The starting design is a 79-residue minibinder that rests against a putative bacterial 3-methyladenine DNA glycosylase, whose sequence here may cover just one domain.

Target sequence: MRKILGKDFFKEKTLDIAQSLLGKYLVSSIGGKVIAEKITEVEAYVGEHDLASHSSKGKTVRTEVMFGEAGILYIYLVYGMYWMLNVVTEKKGSATAVLIRSTEHFKGPGVLTRELKITGKLNNKTASRKNGLWFEDREEKILLKDIKRTPRIGVSYAGPIWSKKKYRFLIKK

Starting binder sequence: MKEEADKIIKQAIKVIKEAEEVLKNNPSKETVHEVFKKLEFLEVAIQEFLEANGHGNPVLKILKKLLKQYKKKVKKLLQ

Co-folded model of the target and the binder:
Amino acid sequence: MRKILGKDFFKEKTLDIAQSLLGKYLVSSIGGKVIAEKITEVEAYVGEHDLASHSSKGKTVRTEVMFGEAGILYIYLVYGMYWMLNVVTEKKGSATAVLIRSTEHFKGPGVLTRELKITGKLNNKTASRKNGLWFEDREEKILLKDIKRTPRIGVSYAGPIWSKKKYRFLIKK
Amino acid sequence: MKEEADKIIKQAIKVIKEAEEVLKNNPSKETVHEVFKKLEFLEVAIQEFLEANGHGNPVLKILKKLLKQYKKKVKKLLQ
Repeated sequence: MRKILGKDFFKEKTLDIAQSLLGKYLVSSIGGKVIAEKITEVEAYVGEHDLASHSSKGKTVRTEVMFGEAGILYIYLVYGMYWMLNVVTEKKGSATAVLIRSTEHFKGPGVLTRELKITGKLNNKTASRKNGLWFEDREEKILLKDIKRTPRIGVSYAGPIWSKKKYRFLIKK
Repeated sequence: MKEEADKIIKQAIKVIKEAEEVLKNNPSKETVHEVFKKLEFLEVAIQEFLEANGHGNPVLKILKKLLKQYKKKVKKLLQ
């Protein structure tokens, strides 16, 4: 019925994980209340060659988390405003991740993290029930025809090639 | 929600001032690029906030328009 997605799920190829996360559930017990939200929009960041990825600057204190194990949360504060939730993917050292942008009831990555009380306290922690933030497969299938792929939002700084990659995945309305 | 809107407004005004300084002084390309990224981020953040919370905040609508205009101008410095 409900299956917790572990390290093995996140060790696959990042683009496949991004697509597969649509219809999966992001579950939070942060703040004491358990909230489960169906993931409806994600973005893939595919390593150091991806000029839209933080990892394109190589390993820094901030990006070190991306070079870690699959299933590790990479959570950073942007301009003092929004926590951005990513999950690290592929084998250690790949520096690849998926950004969770929206769920069924919480549209936009900043709204999402605010409503689920996600902060930098979980940065570099495994996505797990123990840590209070994890992913579940609840047997909801999203058909390929219902998935839309577009360029990622807000990455025009990445230049003409990487800003146009269709690495944003969302469920069609 | 109101507190978040005020935070967005405050940050948007701050970044617009940074954009004005960049347009006036044309500093290093790295500095210009960072301001461009901030402008783009805030334009998107306002759009997503308005979609999530309704579109009755006229200050946010005005700031979104200004951010888009400044983003265009700052982009020219990167060409």

Every structure described here, and every gain, loss or tie, comes from computation rather than measurement.

The binder's first helix lays K7, I8 and Q11 against target M81, while its E4 hydrogen-bonds to target Y82 and forms a salt bridge with target R114. On the second helix, F41 nestles among target V78, Y79, M81 and Y82, flanked by K38 on target Y79 and L42 on target M81.

The same helix follows a target loop, with H33, F36 and K37 against its Y157, E40 hydrogen-bonded to its S156 and V44 against its I153. Binder E34 and E48 form salt bridges with target K57 and R101, respectively, while binder K37 sits near the like charge of target K57.

All swaps are in the binder. Each mutant is made from, and compared with, the parent sequence, meaning the best design up to that point.

## Mutant 1

Q: What happens when F36L and F49L replace two rings on the second helix with leucine?

A: The mutant is less likely to bind, by the model. F36 lies against target Y157, whereas L36 only grazes target S156. L49 gives up the faint touch F49 makes on target Y82, and binder E48 picks up contact with target G108. Losing the pairing of aromatic rings at position 36 is a plausible cause, though the swaps are not separated here. Neither is kept.

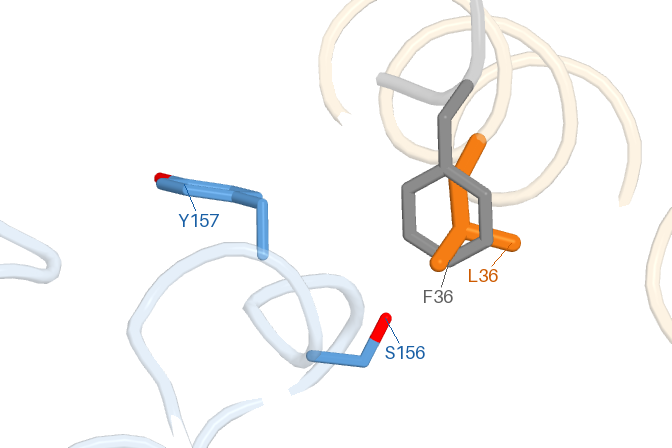
F36L beside target S156 and Y157, with the old side chain gray, the new one orange and target residues blue. Throughout, dashed lines are the polar contacts of just the one model drawn; the text goes by what most predictions agree on, which may be fewer bonds.

## Mutant 2

Q: How does the binder fare with I8W on the first helix and H33A, K38M and F41M on the second?

A: The model makes it far less likely to bind, and the swaps are dropped. The binder shifts position, and M41 meets target M84 instead of the V78, Y79, M81 and Y82 cluster that holds F41. W8 leaves target M81 and just brushes target K107, while A33 loses target Y157. M38 stays on target Y79 and adds V78, but binder E4 loses its hydrogen bond to target Y82. Removing the central ring may unseat the binder, although the bulky tryptophan could also contribute.

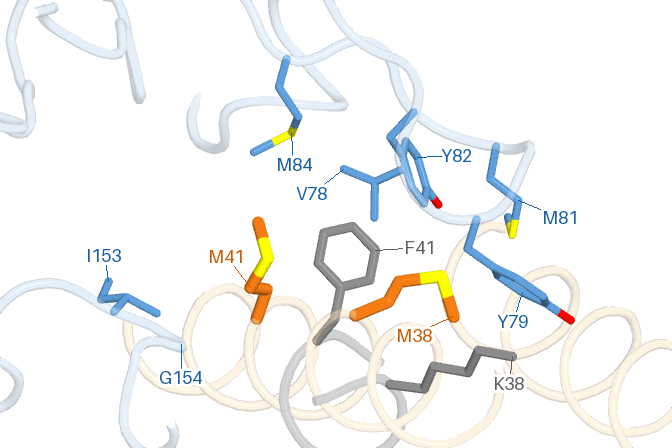
F41M and K38M with target V78, Y79, M81, Y82, M84, I153 and G154.

## Mutant 3

Q: E48D shortens an acidic side chain on the second helix by one carbon. What is the effect?

A: Binding becomes less likely in the model, so E48 stays. Like the glutamate, D48 forms a salt bridge with target R101, and it also touches target G108. The contacts therefore do not explain the decline. Perhaps the longer glutamate reaches the arginine with less strain.

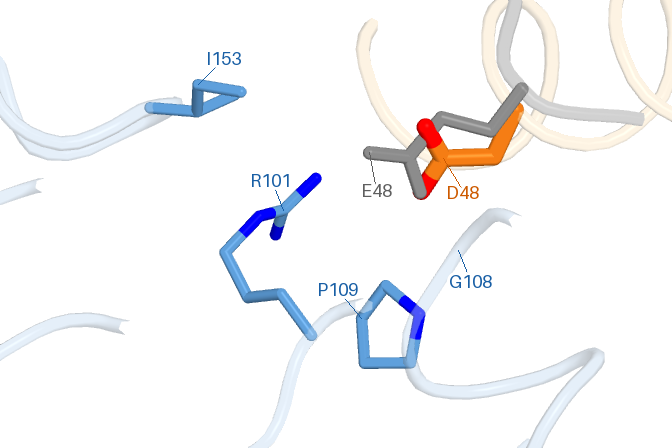
E48D among target R101, G108, P109 and I153.

## Mutant 4

Q: What comes of pairing E4D on the first helix with E34Y on the second?

A: By the model, this mutant is about as likely to bind as the parent sequence, which is retained. D4 keeps the salt bridge with target R114 but loses its contact and hydrogen bond with target Y82. Y34 exchanges the salt bridge to target K57 for contact with target Y79. Binder F36 also slips off target Y157, and binder E40 fits less closely against target S156. The new tyrosine contact may offset these losses, or they may simply matter little.

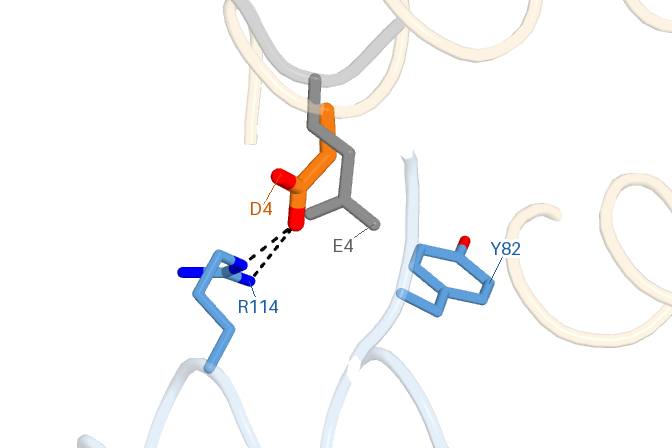
E4D next to target Y82 and R114.

## Mutant 5

Q: K37L, E40K, F41I and E48L all alter the second helix. How does the model respond?

A: It finds the mutant much less likely to bind, and the parent sequence stands. The binder cannot be placed reliably, so its new contacts are unknown. The swaps remove the acid that pairs with target R101, the acid that hydrogen-bonds to target S156, the ring in the cluster around target Y79, and the lysine against target Y157. Disturbing so much together probably outweighs any relief of repulsion near target K57, but no single swap can be blamed.

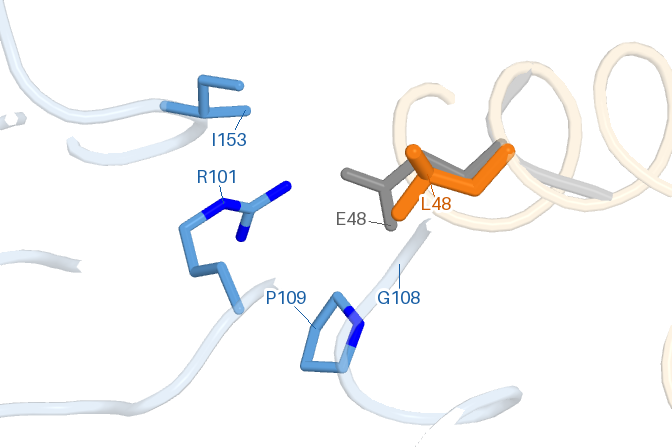
E48L near target R101, G108, P109 and I153, with the mutant laid onto the parent sequence's pose.

## Mutant 6

Q: What does E40N do where the second helix meets the target's S156 loop?

A: It lowers the modelled likelihood of binding and is discarded. E40 lies against target G154 and S156, hydrogen-bonding to both the backbone and side chain of the serine. The shorter, neutral N40 merely skims target G154. Asparagine seems to lose the hydrogen bonds without offering close packing in return.

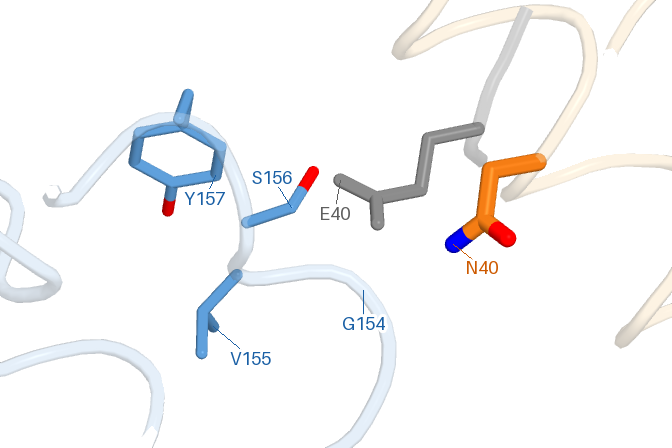
E40N alongside target G154, V155, S156 and Y157.

## Mutant 7

Q: F36Q puts a polar amide in place of a ring on the second helix. What follows?

A: The design is less likely to bind, according to the model, and F36 remains. Its firm contact with target Y157 gives way to light touches on target S156 and Y157. Together with the earlier leucine mutant, this suggests that the tyrosine is best matched by a broad, flat aromatic face.

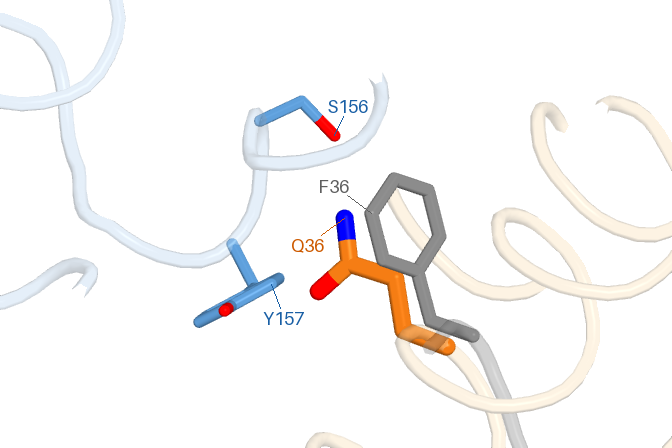
F36Q facing target S156 and Y157.

## Mutant 8

Q: What is the result of replacing a lysine on each helix, with K7M and K38Y?

A: The model rates this mutant more likely to bind, and it becomes the parent sequence. K7 touches only target M81, but M7 spreads over target M81 and Y82. Y38 keeps the contact with target Y79 and adds a hydrogen bond to it involving the backbone. Binder E4 loses some packing against target R114, though their salt bridge persists. Uncharged side chains plausibly suit this largely hydrophobic patch, but either swap could be responsible.

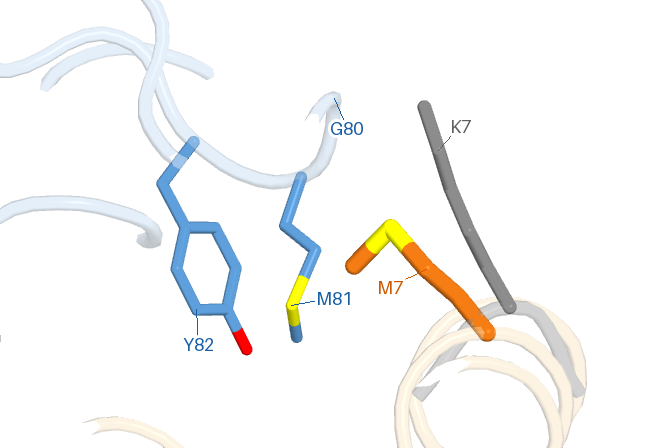
K7M near target G80, M81 and Y82.

## Mutant 9

Q: A52R places a long, charged side chain toward the end of the second helix. What does it change?

A: Binding is more likely by the model, and R52 joins the parent sequence. A52 makes no lasting contact with the target, whereas R52 reaches target K107 and V111. No salt bridge appears, so the benefit probably comes from the arginine's long stem covering surface that alanine cannot reach.

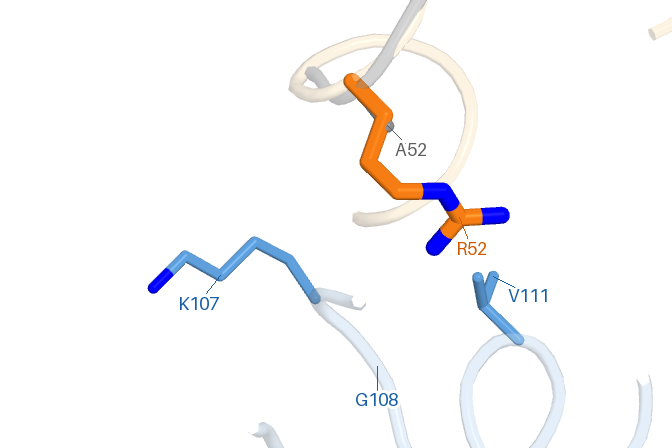
A52R with target K107, G108 and V111.

## Mutant 10

Q: How do Q11N on the first helix and Y38R, E40I and A45V on the second work together?

A: They make binding more likely in the model, and all four are carried forward. I40 gives up the hydrogen bonds to target S156 but lies against target G154, S156 and Y157. V45 settles onto target Y82, which A45 hardly reaches. N11 stays on target M81, and R38 stays on target Y79 without the earlier hydrogen bond. Binder F41 loses target M81.

Better nonpolar packing at positions 40 and 45 is a reasonable explanation, though no swap is isolated. Set beside E40N, the result suggests that hydrogen bonds at position 40 are dispensable if the replacement fits snugly against the loop.

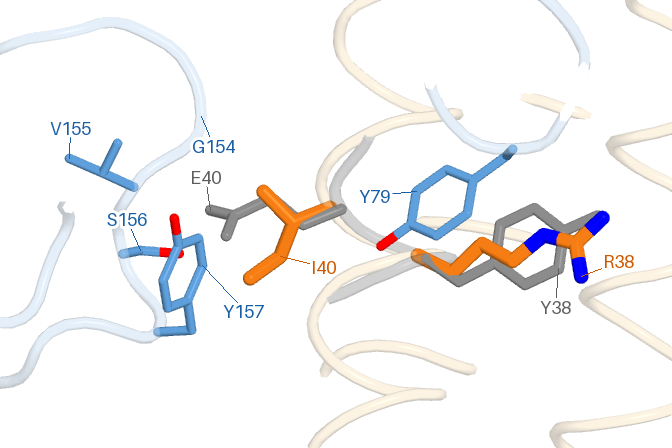
E40I and Y38R with target Y79, G154, V155, S156 and Y157.

## Mutant 11

Q: H33N and F36Y both alter binder residues that face target Y157. What is the outcome?

A: The modelled chance of binding is essentially unchanged, and neither swap is adopted. N33 loses the histidine's contact with target Y157, while Y36 maintains the phenylalanine's. This fits a preference for an aromatic ring at position 36 and suggests that position 33 contributes less.

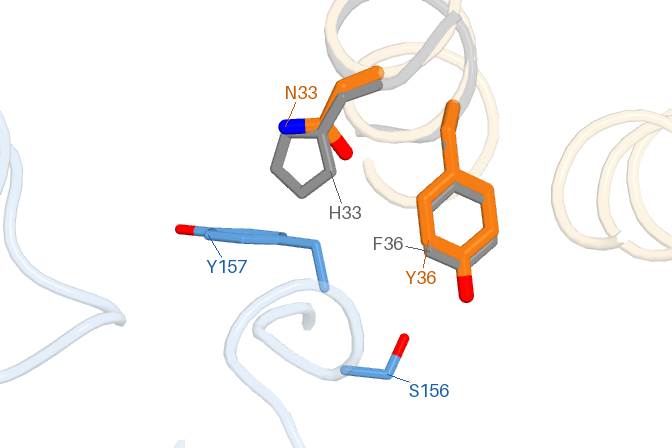
F36Y and H33N beside target S156 and Y157.

## Mutant 12

Q: What happens when the second helix takes E34K, R38Q, L42V and R52I?

A: The model's likelihood of binding falls sharply, so the parent sequence is unchanged. K34 loses the salt bridge with target K57, whose charge it now shares. V42 touches target Y79 instead of M81, and I52 touches target K107 instead of V111. Q38 remains on target Y79, and binder F41 regains target M81. The earlier E34Y mutant loses the same salt bridge with no net penalty, so charge reversal or the swaps at 38, 42 and 52 are likelier causes.

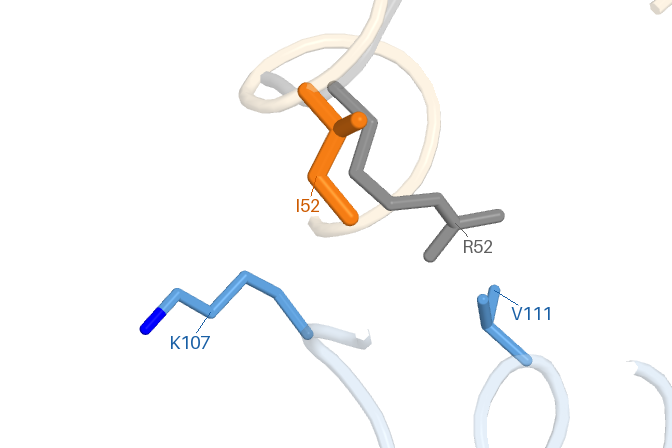
R52I near target K107 and V111.

## Mutant 13

Q: M7K restores a lysine to the first helix, and L42P puts proline in the second. How does this pair do?

A: The mutant is far less likely to bind, by the model, and is set aside. K7 retains target M81 but loses Y82, and P42 moves from target M81 to Y79. Binder I8 and N11 gain hydrogen bonds to target Y79, and I8 meets target M81. However, binder N11 leaves target M81, R38 leaves target Y79 and F41 leaves target Y82. Proline lacks the backbone NH that a helix relies on, so distortion near F41 may drive this rearrangement, with the reversal at position 7 possibly adding to the cost.

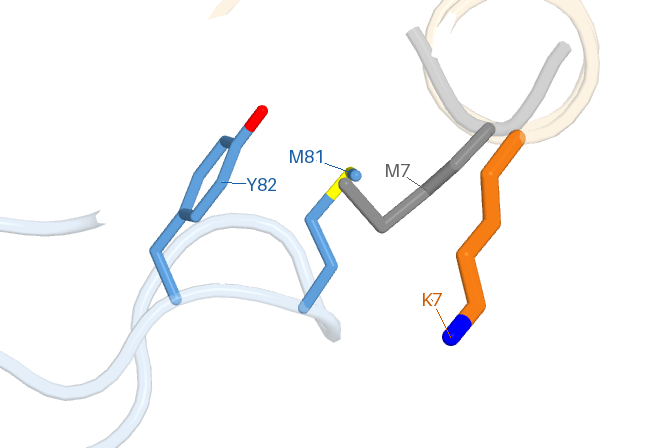
M7K next to target M81 and Y82.

## Mutant 14

Q: What is the effect of adding an aromatic ring to each helix with N11Y and R38F?

A: Binding becomes much less likely in the model, and both swaps are rejected. Y11 keeps contact with target M81 and adds a hydrogen bond to the backbone of target Y79. F38 lies against target Y79 as R38 does, and binder R52 regains target K107. These contacts do not account for the drop. An earlier parent sequence accommodates tyrosine at 38, so crowding from two large rings near target Y79 is one possibility.

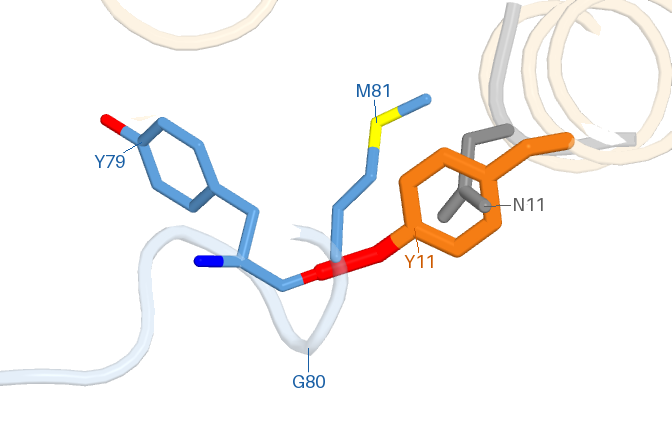
N11Y beside target Y79, G80 and M81.

## Mutant 15

Q: E34L replaces an acid on the second helix with a hydrophobic side chain. What results?

A: The model finds binding about as likely as before, and E34 is retained. The salt bridge with target K57 disappears, and L34 finds no stable partner. Binder N11 and K14 gain contact with target Y79, and binder V15 hydrogen-bonds to it through the backbone, while binder F41 loses target Y82. As with E34Y, the salt bridge appears dispensable, although the new contacts may compensate.

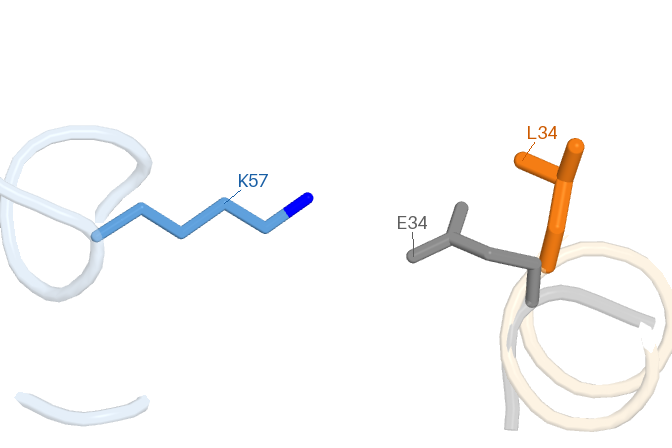
E34L and target K57.

## Mutant 16

Q: How does the design respond when L42F enlarges the neighbor of F41 on the second helix?

A: It is less likely to bind, by the model, so L42 stays. F42 keeps the contact with target M81 and adds target Y79, but binder M7 loses target Y82. The larger ring may nudge the first helix out of place, costing more than it adds.

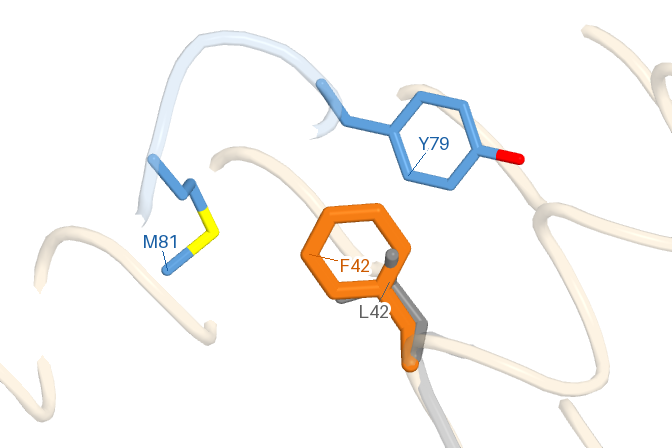
L42F with target Y79 and M81.

## The final design

The best design overall is mutant 10, which carries K7M, Q11N, K38R, E40I, A45V and A52R relative to the start. By the model it is far more likely to bind than the starting design, and its interface is predicted with confidence.

Final binder sequence: MKEEADMIIKNAIKVIKEAEEVLKNNPSKETVHEVFKRLIFLEVVIQEFLERNGHGNPVLKILKKLLKQYKKKVKKLLQ

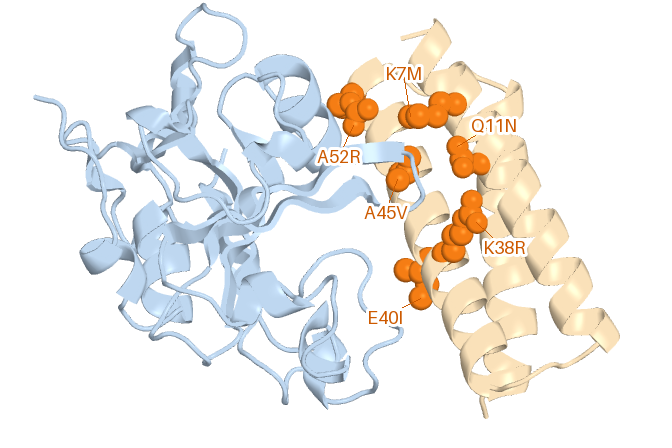
The whole final complex, with the target pale blue, the binder pale orange and side chains that differ from the start as orange spheres.

## What this target wants

The predictions favor a largely hydrophobic face over target V78, Y79, M81 and Y82, built from binder F41, L42, M7 and V45. Leucine fares best among the residues tried at 42. The support for F41, M7 and V45 comes only from combined swaps.

Along the target loop from I153 to Y157, the model prefers an aromatic ring at binder position 36 and a close-fitting side chain such as isoleucine at 40, beside binder V44. At the edge, it favors glutamate at binder position 48 for target R101 and a long arginine at 52 reaching target V111. Binder positions 4, 33 and 34 appear more forgiving.

The predictions argue against E48D, E40N, F36Q and L42F individually. More tentatively, they disfavor losing the ring at binder position 41, placing proline at 42, putting lysine at 34 opposite target K57, or introducing large rings at both 11 and 38.